The target is the bacterial enzyme albonoursin synthase.

Target sequence: MKFIELAEKRCSIRSFKPDPVPDVLLNEVLTAGSLAPTAKNLQPFQFIVVRAESGLDALSAAYPAPFLREAPVVIVVCVEAEKGWVRKRHDNKNYAEVDAAIAADHMTLAAADLGLGTCWIGAFDPGAVSEAMGLPDGVEPITMLPLGYPNMAGLAKIRKPLEDLVRYEHW

Starting nanobody, numbered sequentially along the chain: QVQLQESGGGLVQPGGSLRLSCAASGSSFRIYGMGWYRQPPGKQREWVATIQTNGSAKYADSVKGRFAISRDNAKNTVYLQMNDLKPEDTAVYYCNADIEFDISWGQGTQVTVSS

Backbone model:
């Protein structure tokens, strides 16, 4: 499959079959995330794989969306901000969240390529998810990715016209 | 705008039954999953049950065999039949629904299980 076709195919899935995700496919998804580029190759992220009923219940209490509990697996993508690259010579921007977002999106693309579905969730209460997952100080969740076989057709993508997103030479 | 409204809560003796309903109203286009959650007194909100458009349901271990979730897609309504109620089921019960990429909530209905 051409990459542009994969990018068109990957969409947010909000209904999942109960079928378990085979370990080999889960490992391929996680591997894709681990291969993401990072600033200075620092890789300042951790992936928490949640498959046990108690963990899934806890996440569903922390972020109560029906589709979250439908998925047989949830991957919680966390950053270790202190391990991130900081643009100290200029504006002190910490790139750890950028790095982790790239890793998470690599996982969403890999899942779609394997016939799985994901949904990139950002609207959770970070404190509630941190408590549910027992995160230590300095570790923050940036997204949750429910993972499973889709129980819905992908929705048509609606994007701004490309010309509205592209500028040439200057702003 | 979609609004969700719960009903059917109340006071019941241990071992009793209640049936909660939650109806979506307004200009709703597509409803995906629907669910029930509860907040016991002094505790964090917890998940109770979810149901997909095709009727496939999941339950928290604490309610399996006692509660049954169902939905009527024509009426945009989800139900929770609660049997063999116990004092620990006392909580405010909330429904929610995934409506066109957004999670909508009801206002909650009180269930009190007490002799």

All structures and changes in binding described here are a computational model's predictions, not measurements.

The first step makes the mutation K58F in the binder's CDR2, and the predicted effect is strongly negative. K58 hydrogen-bonds to the backbone of target R69 and E70 and packs against R69, despite their like charges. With phenylalanine, the model cannot place the binder reliably, plausibly because the ring cannot supply those hydrogen bonds. The starting design remains the template, the best design so far, on which each step builds.

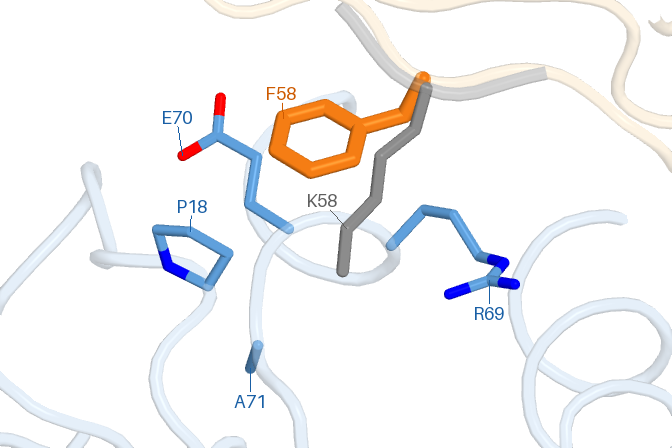
K58F near target R69 and E70, overlaid on the template's pose, with the old side chain gray, the new one orange and target residues blue. Throughout, dashed lines are the polar contacts of just the one model drawn; the text follows the consensus of the predictions, so the two can differ.

Next, S56M in CDR2 is paired with E100G in CDR3. This variant ranks far worse and is dropped. Neither original residue touches the target consistently, yet the binding mode becomes uncertain. Lost contacts do not explain this, and the step cannot separate the two mutations.

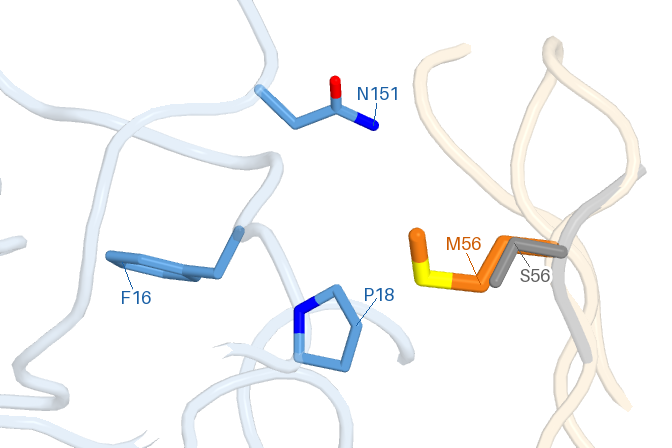
S56M overlaid on the template's pose, with target F16, P18 and N151.

Q52Y and K58N, both in CDR2, are together heavily disfavored by the calculation. Binder Q52 hydrogen-bonds to target E70, N151 and the backbone of F16, while K58 reaches the backbone of R69 and E70. No dependable pose emerges once they are replaced. A bulky tyrosine and a shorter asparagine may be unable to rebuild this network, though either could be responsible. Neither is kept.

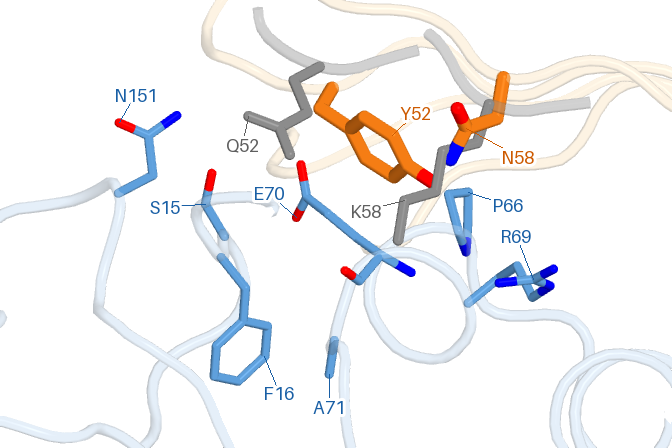
Q52Y and K58N among target F16, R69, E70 and N151.

With T50S in CDR2, the modelled interface deteriorates. Binder T50 rests against P66, in a target helix, whereas the serine variant has no well-defined placement. Serine retains the hydroxyl but lacks the methyl group, which suggests that this small nonpolar contact matters. The template keeps threonine.

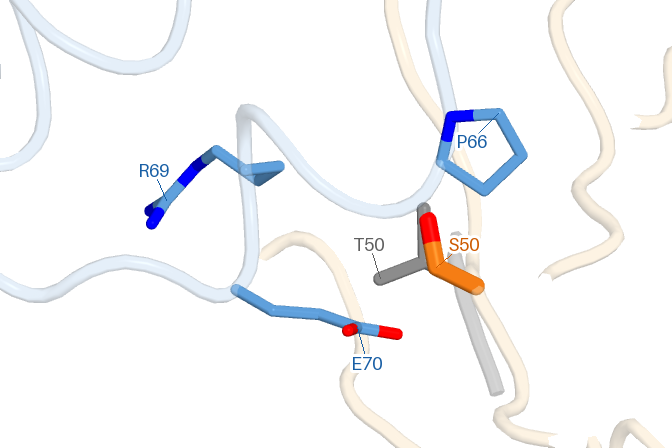
T50S beside target P66, R69 and E70.

Step 5 tests E100G alone, and it is predicted to be very damaging. Binder E100 has no persistent partner on the target, so contacts do not account for the uncertain pose that follows. Glycine may make CDR3 too flexible to hold its shape. The mutation is discarded, and it could by itself account for the result of step 2.

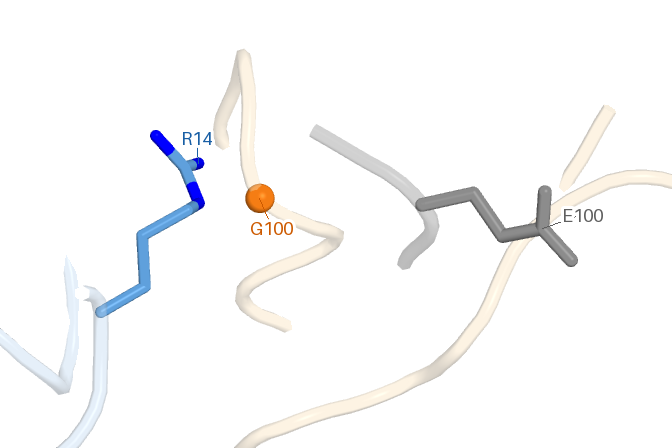
E100G overlaid on the template's pose, with target R14.

In CDR1, Y32L is combined with G33D, and the pair ranks much worse. Binder Y32 only grazes target R14, M152 and L155, and G33 lies just within reach of P66 and E70. The variant cannot be positioned with confidence. An aspartate could crowd the site or repel E70, but losing the tyrosine ring may matter too. The template is unchanged.

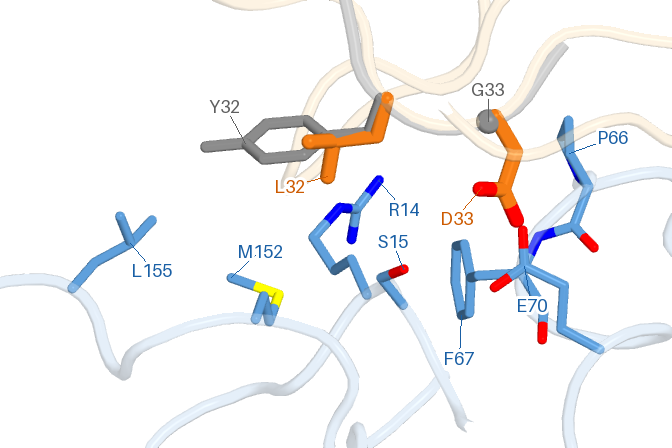
Y32L and G33D overlaid on the template's pose, near target R14, P66, E70 and M152.

Q52R in CDR2 and D98G in CDR3 come next, with a strongly negative predicted effect. They replace both the glutamine that links target F16, E70 and N151 and the aspartate that forms a salt bridge with target R14. The model finds no convincing arrangement for the complex. Either loss, or another glycine in CDR3, might be the cause, and both mutations are dropped.

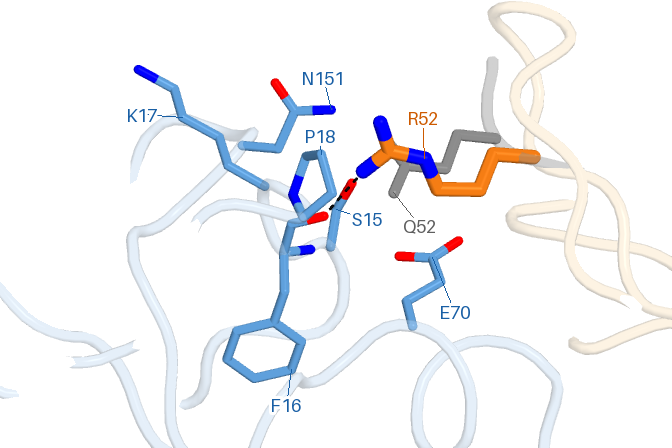
Q52R with target S15, F16, E70 and N151.

Step 8 combines R30I in CDR1 with D98F in CDR3, and the modelled interface improves. Position 30 makes no sustained target contact before or after. At position 98, the salt bridge to target R14 gives way to a ring packed against R14 and F67. Elsewhere in the binder, Y37 gains a hydrogen bond to the backbone of target P64, I103 adds packing on Y63 and P64, and F101 loses its packing on L155.

An aromatic face suits both an arginine side chain and another ring, so D98F is the likelier contributor, although it is not tested alone. Both mutations enter the template.

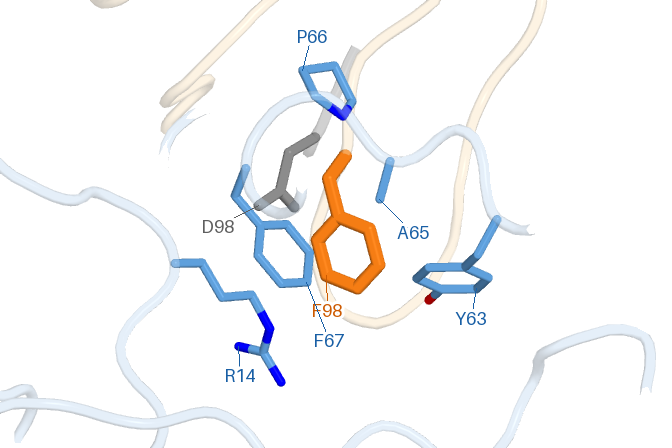
D98F among target R14, Y63, A65, P66 and F67.

F98L, at the same CDR3 position, is sharply disfavored by the calculation. The phenylalanine lies against target R14 and F67, while leucine leaves the pose unresolved. Hydrophobicity alone seems insufficient, and the ring's size and flat shape probably count. F98 stays.

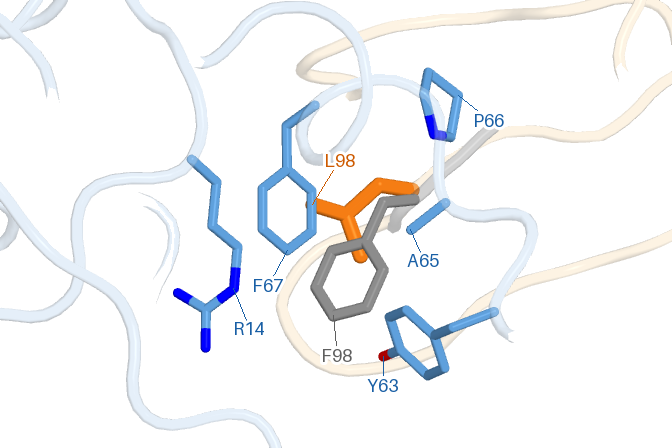
F98L with target R14, F67 and their neighbors.

E100G is now made on the template carrying I30 and F98, where it ranks far worse. Binder E100 only brushes target R14 here, and the glycine variant has no trustworthy pose. So light a contact explains little, leaving loop conformation as a possible cause. The glutamate is retained.

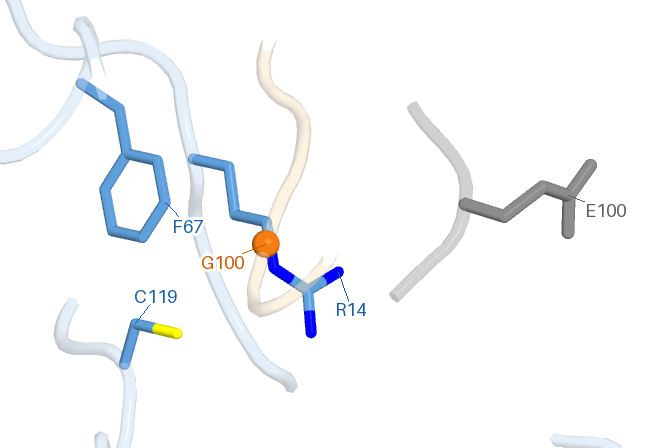
E100G overlaid on the template's pose, with target R14, F67 and C119.

Step 11 introduces S56M alone in CDR2, and it is predicted to be advantageous. Serine makes no lasting target contact, but methionine packs on P18 in a target loop, and binder K58 gains packing on target E70. The longer, nonpolar side chain appears well suited to the proline ring. M56 joins the template. Although the background differs, this further points to E100G as the problem in step 2.

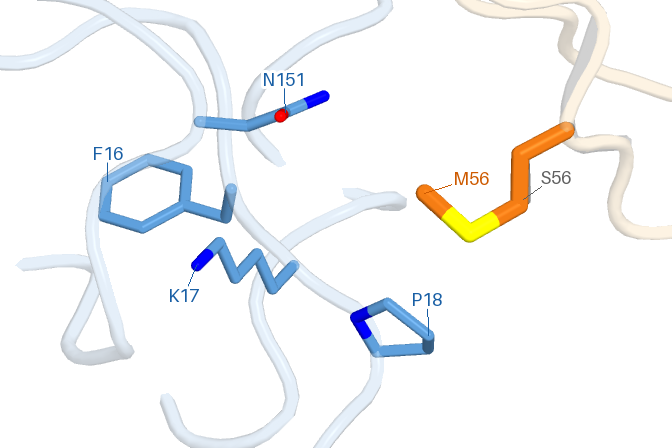
S56M beside target F16, K17, P18 and N151.

Y59F in CDR2 is predicted to be tolerated, ranking about level with the template. Neither ring engages the target steadily, so removing the hydroxyl seems to change little at the interface. With no clear gain, Y59 is kept.

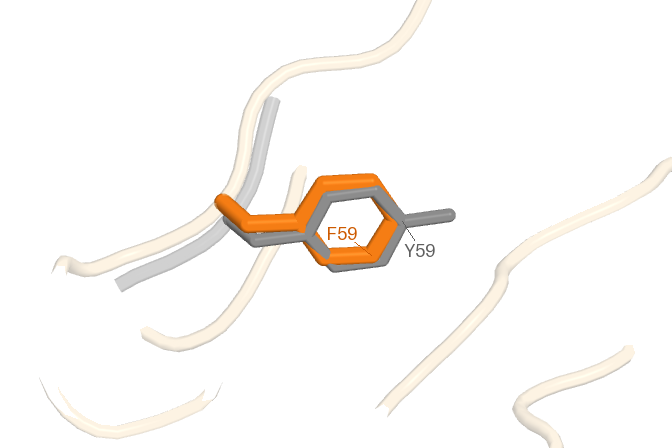
Y59F, with no target residue close enough to be drawn.

For N54D, also in CDR2, the predicted effect is positive. The asparagine makes only marginal contact with target N151, whereas aspartate hydrogen-bonds to it. Binder Q52 also gains a hydrogen bond to target S15, while K58 loses its packing on E70. A carboxylate is a good acceptor for an asparagine amide and may help settle the surrounding polar network. D54 is carried forward.

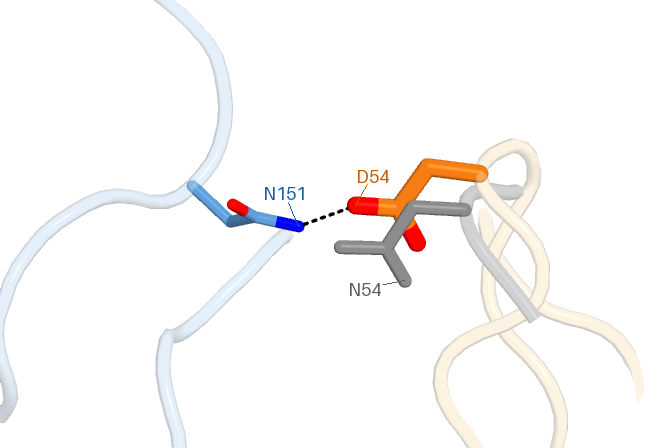
N54D next to target N151.

M56R then changes CDR2 of this template, and the modelled interface deteriorates severely. Methionine's packing on target P18 gives way to glancing contacts with F16, K17, P18 and N151. A hydrogen bond from binder Q44 to target E131 and packing of F98 on target A65 appear, but do not compensate. Arginine probably fits the proline less well and brings a positive charge near K17. M56 remains.

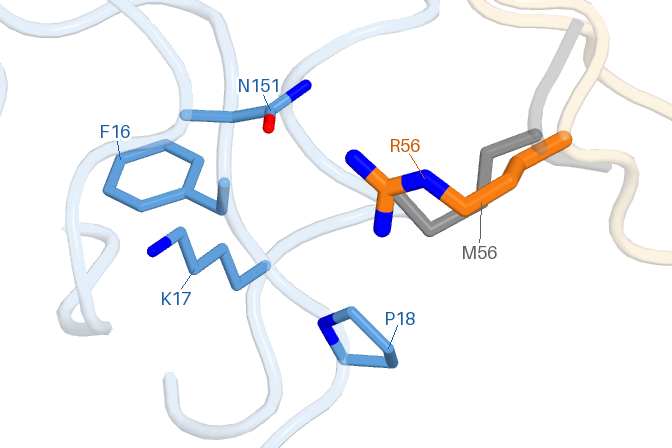
M56R with target F16, K17, P18 and N151.

D54H in CDR2 together with F98Y in CDR3 ranks much worse. Histidine still hydrogen-bonds to target N151, and tyrosine preserves the packing on R14 and F67 while adding a hydrogen bond to R14. Binder F101 gains packing on R14, but Q52 loses its bond to target S15. These contacts do not readily explain so large a drop, and neither mutation can be singled out. Both are set aside.

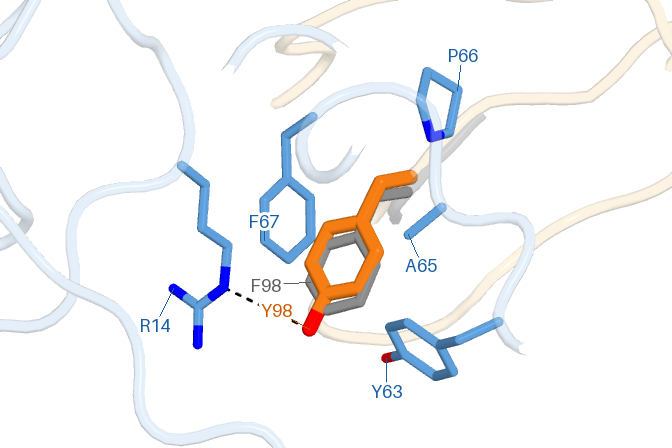
F98Y among target R14, Y63, A65, P66 and F67.

Step 16 pairs I99V with E100G in CDR3, which the calculation strongly disfavors. Neither original residue holds a steady contact with the target, yet the binder's placement becomes uncertain. This matches every other variant containing G100, so it says little about valine at position 99. The template stands.

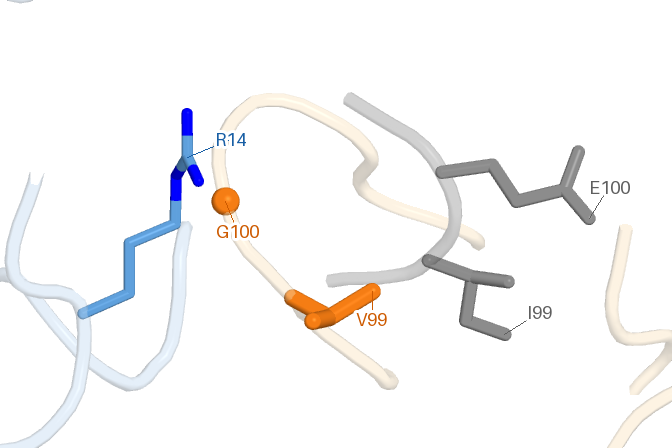
I99V and E100G overlaid on the template's pose, with target R14.

The best design overall is the template from step 13, carrying R30I, N54D, S56M and D98F. It ranks far better than the starting nanobody, and its predicted interface is moderately confident.

Final sequence: QVQLQESGGGLVQPGGSLRLSCAASGSSFIIYGMGWYRQPPGKQREWVATIQTDGMAKYADSVKGRFAISRDNAKNTVYLQMNDLKPEDTAVYYCNAFIEFDISWGQGTQVTVSS

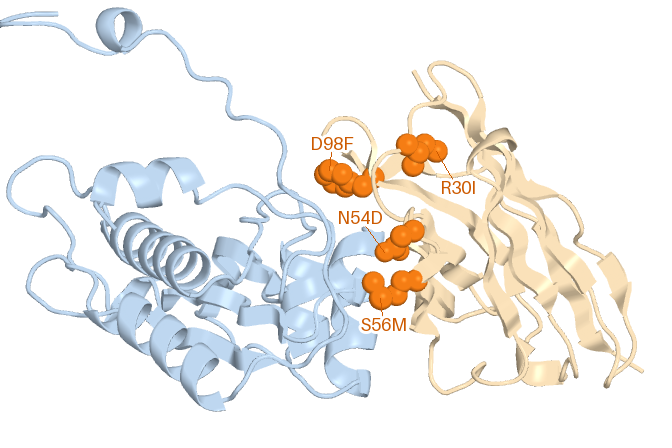
The whole final complex, with the target pale blue, the binder pale orange and side chains that differ from the start shown as orange spheres.

Against this target, the predictions favor a binder that covers the stretch from Y63 to F67 with largely nonpolar packing. Binder Y37, I103 and W105 surround target P64, while T50 and N96 rest on P66. Y37 and N96 also hydrogen-bond to the P64 backbone. Of these binder residues only T50 is varied, and threonine is preferred to serine. At binder position 98, phenylalanine is the favored partner for target R14 and F67, with Y32 also packing on R14.

From CDR2, the predictions favor a polar network with a nonpolar edge. Glutamine at 52 links target S15, F16, E70 and N151, aspartate at 54 bonds to N151, and lysine at 58 reaches the backbone of R69 and E70. Methionine at 56 covers target P18. Position 59 accepts tyrosine or phenylalanine, and the contribution of I30 remains unknown.

The single mutations to avoid, by these predictions, are serine at 50, arginine at 56, phenylalanine at 58, leucine at 98 and glycine at 100, even though E100 hardly meets the target. Replacements of Y32, G33 and Q52, along with K58N, D54H, D98G and F98Y, are disfavored in the pairs tested, so their individual effects are less certain.